The target was a PadR family transcriptional regulator from Candidatus Hadarchaeia, or possibly one domain of it. The site was a largely helical surface with an adjoining loop, and the binder was a 94-residue minibinder.

Target: MINGNQKWRANLGREMRRGFLSVLLLWILKKRGEPMYGYEIIQTIAKTTQGQWVPKAGTIYPILRRLESKGFVKSEWSSKSAGPSRRYYRITPEGREAERRILLEWKRHMSGFRDFLHDLLEVD

Starting binder: MFESLSKEEFKHRGLFSAAVLYLFALGDKEKAEKAAEILQEVARVYMELMGITSKEEARKEVEAFLEELKEEGFTDEFIEKVRKILQEVVDEFN

Backbone model:
């Protein structure tokens, strides 16, 4: 019982962190309006937070893969001739709708947080 | 403020989200102060839901959370800001 509750809580916490990051990544891609390389997404978070948060690649890329598997993001390999190929990502129409729905769910569950988050997300 | 969420959901959603809110508010003094207050409020609810009743238990829980932030790629500079904010909550315990 106690061990099951602790495992359930740890799993839920990890899933909630990934859920927040999913919304953040979709919002970044939506706001950019153009395809982005994964490193540009990490750089955007780092720049927006003045270097205080540089997400690990091991955290970001699996979420991008999951978003792509759900049809919320689409990726392509770069054809640049000067260096290794890189994947760039763009939000899909389904991803825009998913971002809206997920954000609305967050707003419903966190009313005070919703108001503050709304103000923050409109600042670049 | 967060009372519309189930206690179990609040335990896991609130603290990390409140810390990220504080981070994104750092560019605006008034928003940063408000976000720090929200972080403290969330931490108080978190401690209550976890059944924490002593300063030593509260301190250990804060340290575990700060280590989680480090694992997620936050800087030591930011983590120390969060530590100072949460120390005030720890100080409220016996």
């Amino acid at each position: 019982m106690i061990n099951g509750n602790q495992k359930w809580r740890a799993n839920l916490g990890r899933e909630m962190r990934r859920g927040f990051l999913s919304v953040l990544l979709l919002w970044i891609l939506k706001k950019r309006g153009e395809p982005m390389y994964g490193y540009e997404i990490i750089q955007t978070i780092a720049k927006t937070t003045q270097g205080q948060w540089v997400p690990k690649a091991g955290t970001i890329y699996p979420i991008l893969r999951r978003l792509e598997s759900k049809g919320f993001v689409k990726s392509e390999w770069s054809s640049k001739s000067a260096g290794p190929s890189r994947r760039y990502y763009r939000i899909t129409p389904e991803g825009r709708e998913a971002e809206r729905r997920i954000l609305l769910e967050w707003k419903r569950h966190m009313s005070g947080f919703r108001d503050f988050l709304h103000d923050l997300l409109e600042v670049d | 403020m967060f009372e519309s969420l189930s206690k179990e959901e609040f335990k896991h959603r609130g603290l990390f989200s409140a810390a990220v809110l504080y981070l994104f508010a750092l560019g605006d003094k008034e928003k940063a102060e408000k976000a720090a207050e929200i972080l403290q409020e969330v931490a108080r609810v978190y401690m209550e839901l976890m059944g924490i009743t002593s300063k030593e238990e509260a301190r250990k829980e804060v340290e575990a959370f700060l280590e989680e932030l480090k694992e997620e790629g936050f800087t030591d500079e930011f983590i120390e800001k969060v530590r100072k904010i949460l120390q005030e909550v720890v100080d409220e315990f016996n």

The binder's second helix lay against target Phe20, Trp53, Phe113 and Phe116, with polar contacts to target Arg17 and Gln52 nearby. All structures and binding outcomes came from computational prediction, and none was measured. Each mutant was built on the best design so far, called the baseline.

The first mutant was R13F/S17I/L21A/F74Y. Binder Arg13 had rested on target Met16, and binder Ser17 had grazed target Trp106, Met110 and Phe113. Binder Leu21 had met target Phe113, Phe116 and Leu117, and binder Phe74 target Trp53. Once these changes were included, binding was expected to decrease. No reliable pose emerged, so the cause could not be traced, and the starting design remained the baseline.

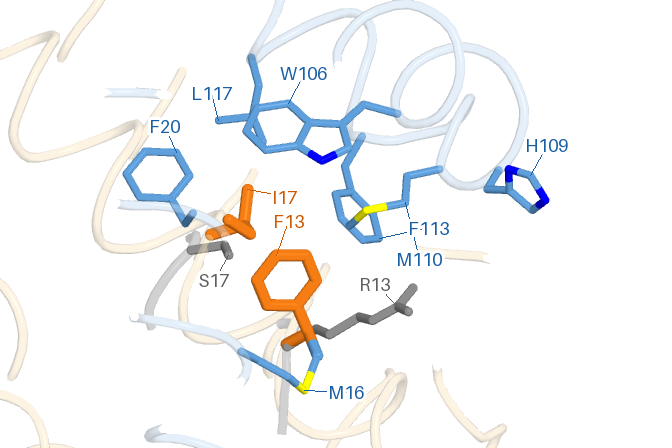
R13F and S17I near target Met16, Trp106, Met110 and Phe113, with old side chains gray, new ones orange and target residues blue. Dashes in these pictures mark polar contacts in a single prediction; the text goes by what most predictions agree on, which may be fewer bonds.

L5Q/I38Y changed binder Leu5 and Ile38, neither of which had consistently touched the target. Its predicted binding was judged far better, and it became the baseline. Gln5 still made no steady contact, but Tyr38 packed against target Phe113. The pose shifted, bringing binder Tyr46 onto target Arg9 and binder Met50 onto target Asn5. The longer aromatic side chain may have reached a surface that isoleucine could not, although neither change was tested alone.

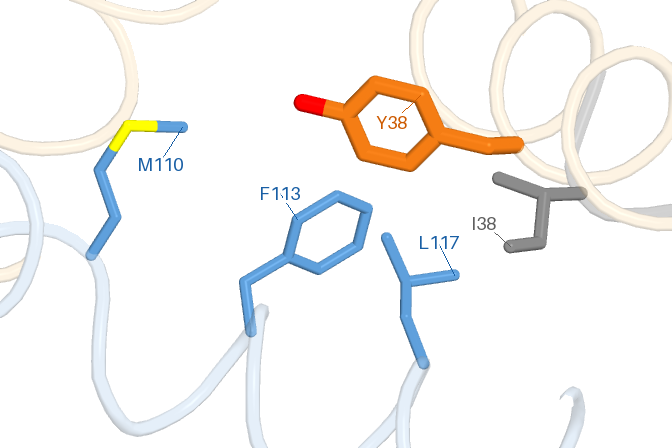
I38Y near target Met110, Phe113 and Leu117.

M50H replaced the binder methionine lying against target Asn5 and Trp8. With this change, the binder was expected to bind more tightly, and His50 was carried forward. It packed on target Arg9, while binder Tyr46 lost that contact. A flat ring can lie against arginine's planar guanidinium group, which may explain the gain.

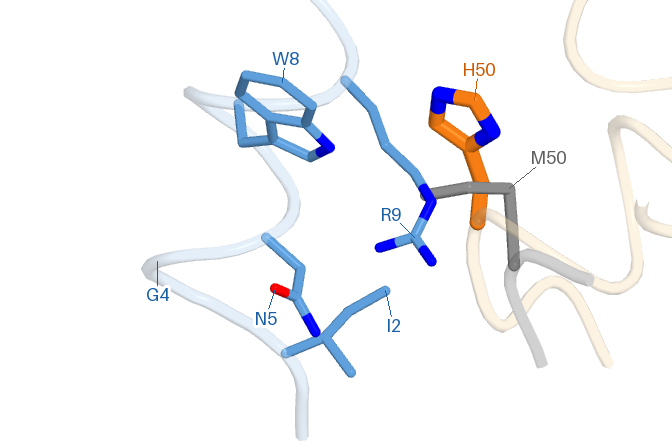
M50H near target Asn5, Trp8 and Arg9.

L21E changed binder Leu21, which sat against target Phe113 and Phe116. Predicted binding decreased relative to the baseline. Glu21 found no lasting contact, and the pose moved. This aromatic patch probably needed a sizable nonpolar partner, since it offered little to compensate a carboxylate for losing its water.

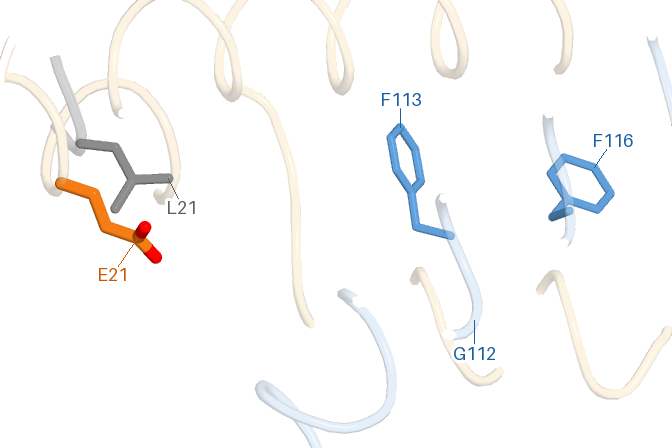
L21E near target Phe113 and Phe116.

In V20A/K31N/H50N/F74R, binder Val20 had touched target Phe20 and Trp53, and binder Lys31 had brushed target Phe116 and Asp119. Binder His50 and Phe74 had met target Arg9 and Trp53, respectively. The mutant was judged far worse in predicted binding and could not be placed with confidence. Two changes altered partners of target Trp53, a plausible but unproven cause.

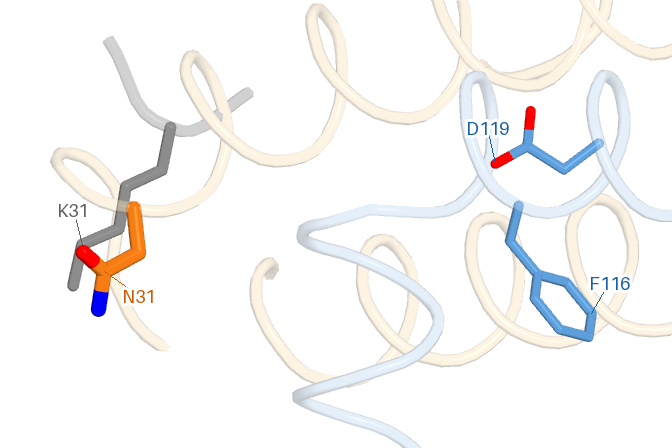
K31N near target Phe116 and Asp119.

F10L changed binder Phe10, in the first helix, which had no steady target contact. The mutant was expected to bind about as tightly as the baseline and was not retained. Leu10 also stayed clear of the target, though binder Leu21 lost contact with target Phe116. In this pose, position 10 apparently contributed little.

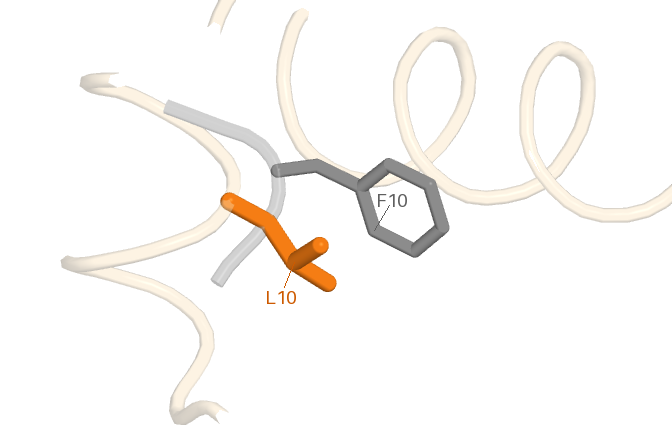
F10L, with no target residue close enough to be drawn.

E9D/G14P/L23F/E77D came next. Binder Glu9 had touched target His109, and binder Gly14 had grazed target Met16. Binder Leu23 had packed on target Thr49, Gln52 and Trp53, while binder Glu77 hydrogen-bonded to that Gln52. Binding was expected to fall sharply, and no dependable pose was found. Proline restricts the backbone and phenylalanine needs more room than leucine, but these effects could not be separated from shortening the two acids.

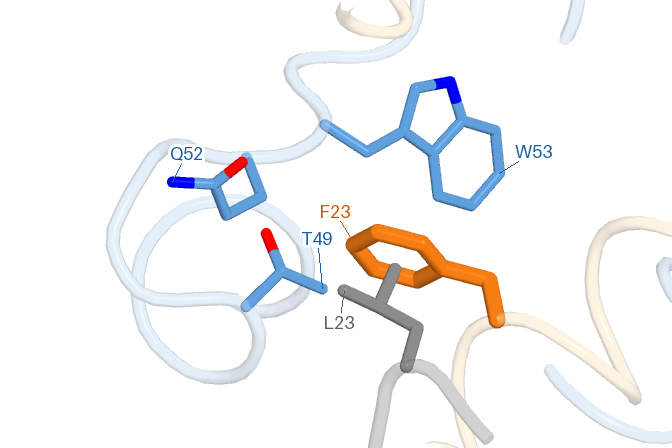
L23F near target Thr49, Gln52 and Trp53.

F16Q/L49Y/E71Y/E72L changed binder Phe16, which lay among target Arg17, Phe20, Leu21 and Trp53. Binder Leu49 had packed and made a backbone hydrogen bond with target Arg9, and binder Glu71 had skimmed target Lys56. Binder Glu72 had formed a salt bridge with target Arg17 and hydrogen bonds with target Thr59 and, through the backbone, Trp53.

Predicted binding was judged far worse. In a shifted pose, Gln16 only grazed target Leu21, Tyr49 lost contact and Tyr71 remained peripheral. Leu72 kept the backbone bond and packed on target Thr59, but neither it nor binder Glu68 formed a salt bridge to target Arg17. Losing both packing and charge pairing there probably contributed.

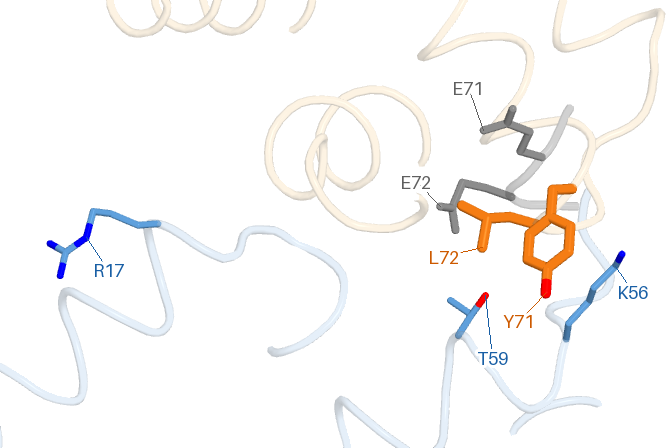
E72L and E71Y near target Arg17, Lys56 and Thr59.

In M1F/R13L/L49R/H50F, binder Met1 had touched target Gly112, binder Arg13 had brushed target Met16 and Met110, and binder Leu49 and His50 had both met target Arg9. The mutant was expected to bind more tightly and became the baseline. The pose shifted, placing Phe1 on target Gly19 and Ser22, Leu13 on target Met110, and Phe50 on target Trp8 and Arg9. Arg49 made no steady contact. Binder Phe2 also reached target Ile102, and binder Glu72 packed on target Arg17. Broader nonpolar packing was a likely explanation, though no single change could be credited.

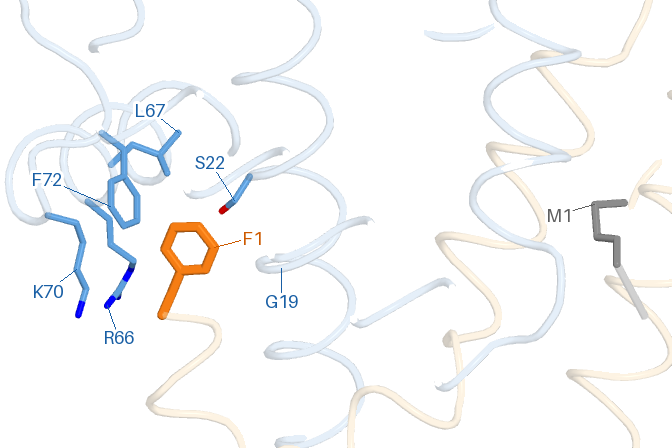
M1F near target Gly19 and Ser22, with the old binder laid onto the new pose.

L13I/E71N changed binder Leu13, on target Met110, and binder Glu71, at the fringe of target Lys56. Binding was expected to stay level, so the baseline stood. Ile13 touched target Met110 and Phe113, Asn71 remained marginal, and binder Phe1 lost target Gly19. Exchanging similar nonpolar side chains seemed to matter little.

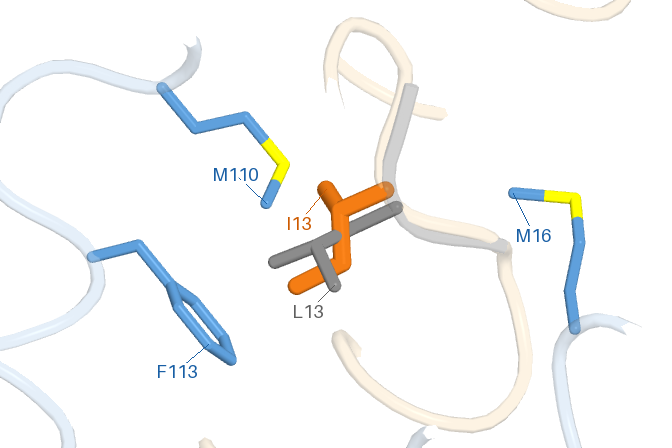
L13I near target Met16, Met110 and Phe113.

Q5Y replaced binder Gln5, a loop residue without a regular target partner. Its predicted binding was judged about equivalent, and it was set aside. Tyr5 packed on target Met16, while binder Phe1 lost target Gly19. One peripheral contact may simply have been traded for another.

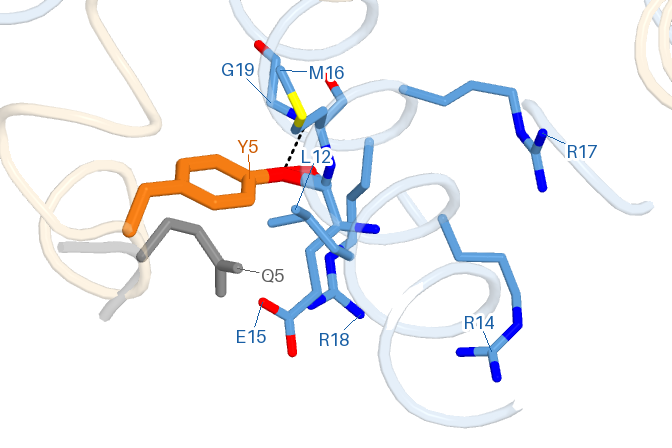
Q5Y near target Leu12 and Met16.

F16M changed only binder Phe16, the partner of target Arg17, Phe20, Leu21 and Trp53. The mutant was expected to bind far less tightly. Met16 of the binder held none of those contacts, and the pose shifted despite a new backbone bond between binder Glu71 and target Lys56. Being nonpolar was apparently insufficient, and the pocket seemed to require the particular shape of a phenyl ring.

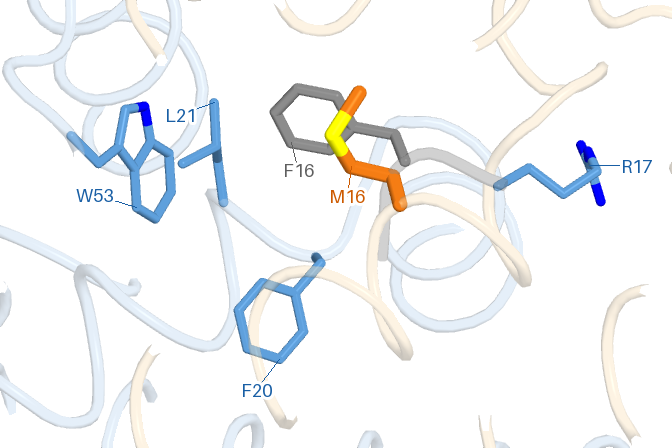
F16M near target Arg17, Phe20, Leu21 and Trp53.

F24D replaced binder Phe24, which packed on target Leu24, Thr49 and Leu120. Binding was expected to decrease. Asp24 lay instead against target Phe116 and Asp119, while binder Leu23 lost target Trp53 and binder Ala35 lost target Phe116. The change probably cost both hydrophobic packing and repulsion between the two aspartates.

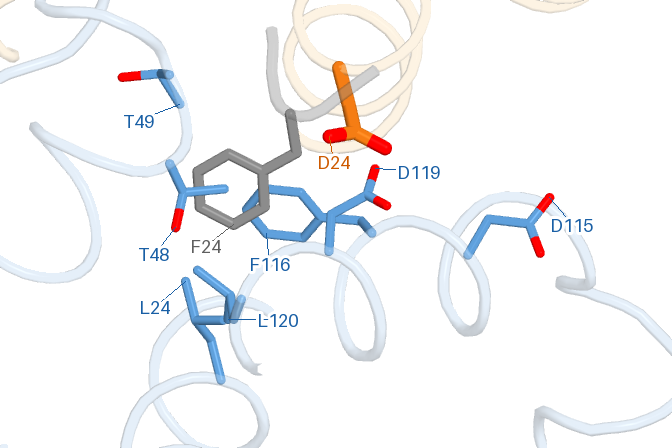
F24D near target Leu24, Thr49, Phe116, Asp119 and Leu120.

F10Y/K11Y changed binder Phe10, which now rested on target Trp106, and binder Lys11, which met target His109. Predicted binding was judged worse. Tyr10 touched both target residues, but Tyr11 had no steady partner. New contacts formed with target Met16 and Leu26, while binder Phe16 lost target Leu21 and binder Glu72 lost its bond to target Thr59. Gains at the edge may not have repaid these more central losses.

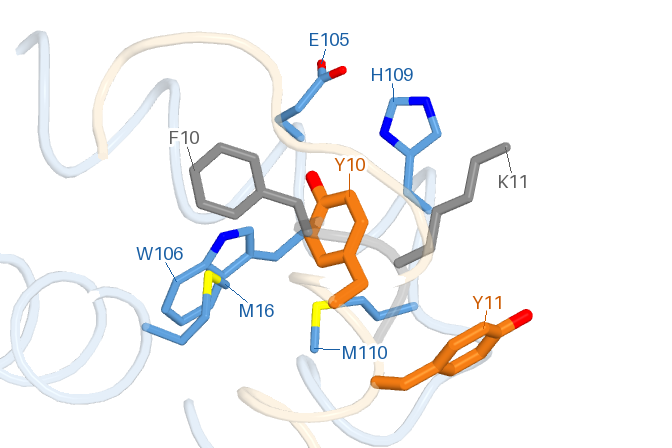
F10Y and K11Y near target Trp106 and His109.

In F1Y/L13N/F50P/E72W, binder Phe1 had touched target Gly19 and Ser22, binder Leu13 target Met110, and binder Phe50 target Trp8 and Arg9. Binder Glu72 had engaged target Arg17, Trp53 and Thr59. The mutant was expected to bind much less tightly. The pose shifted, Tyr1 and Pro50 lost contact, and Asn13 met target Met16 and the Arg17 backbone. Trp72 packed on target Arg17, Leu21 and Thr59 and kept the backbone bond, but could form no salt bridge. Binder Phe16 also lost target Leu21 and Trp53, and binder Glu61 its salt bridge to target Arg9, so the damage was probably shared.

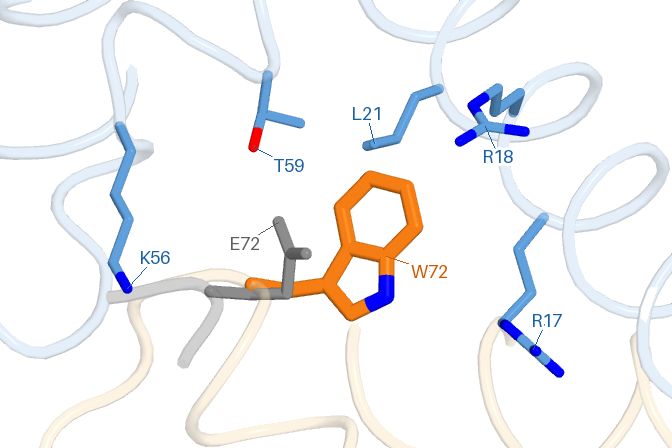
E72W near target Arg17, Leu21 and Thr59.

F16Y added a hydroxyl to binder Phe16, in its pocket of target Arg17, Phe20, Leu21 and Trp53. Binding was expected to drop steeply. Tyr16 kept the first two contacts and lost the others, and binder Glu72 no longer bonded to target Thr59. The hydroxyl was probably too bulky or too polar for the ring to seat fully.

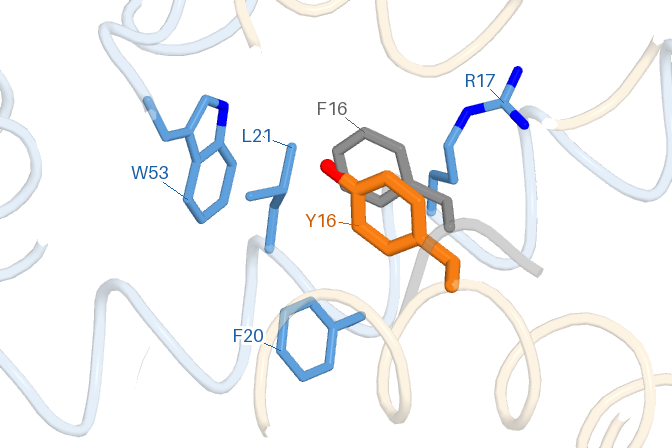
F16Y near target Arg17, Phe20, Leu21 and Trp53.

L13F/L23Q/F50W/E72R changed binder Leu13, on target Met110, and binder Leu23, on target Thr49, Gln52 and Trp53. It also replaced binder Phe50, on target Trp8 and Arg9, and binder Glu72, bonded to target Arg17, Trp53 and Thr59. Predicted binding was judged far worse, with no trustworthy pose. Arg72 would have faced target Arg17 with a like charge, one of several possible causes.

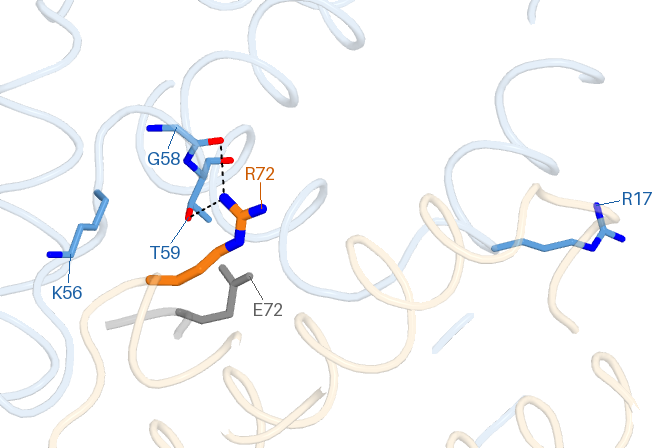
E72R near target Arg17, Lys56 and Thr59.

K11F/L23F changed binder Lys11, beside target His109, and binder Leu23, against target Thr49, Gln52 and Trp53. The mutant was expected to bind far less tightly, and its pose was again uncertain. Both mutants containing Phe23 fared badly, suggesting crowding, although that change was never isolated.

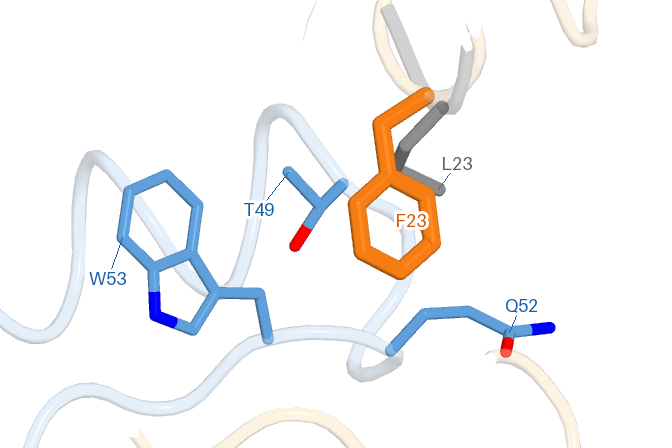
L23F near target Thr49, Gln52 and Trp53.

The best design overall therefore differed from the start by M1F/L5Q/R13L/I38Y/L49R/M50F. Its interface was modelled with confidence, and its predicted binding was far better than that of the starting design.

Final binder: FFESQSKEEFKHLGLFSAAVLYLFALGDKEKAEKAAEYLQEVARVYMERFGITSKEEARKEVEAFLEELKEEGFTDEFIEKVRKILQEVVDEFN

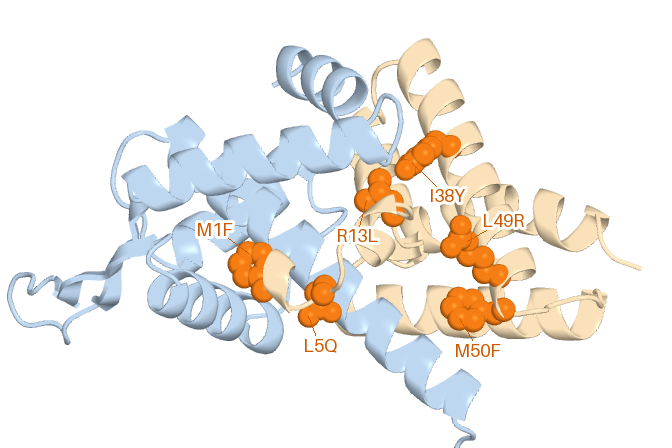
The final complex, with the target pale blue, the binder pale orange and side chains that differ from the start as orange spheres.

The predictions favored a nonpolar second helix. Binder position 16 needed phenylalanine against target Arg17, Phe20, Leu21 and Trp53, with neither methionine nor tyrosine serving. Binder Leu21 suited target Phe113 and Phe116, and binder Phe24 suited target Leu24, Thr49 and Leu120. An acid was disfavored at either position.

Around this core, the predictions favored histidine or phenylalanine at binder position 50, facing target Arg9, and accepted leucine or isoleucine at 13. Binder Tyr38 and Phe1 appeared in improved mutants, but only alongside other changes. Combined changes likewise argued for keeping binder Val20, Leu23 and Phe74 around target Trp53, and binder Glu72 opposite target Arg17. The main things to avoid were reshaping the ring at binder position 16, placing charge against nonpolar patches, and giving up central contacts for peripheral ones.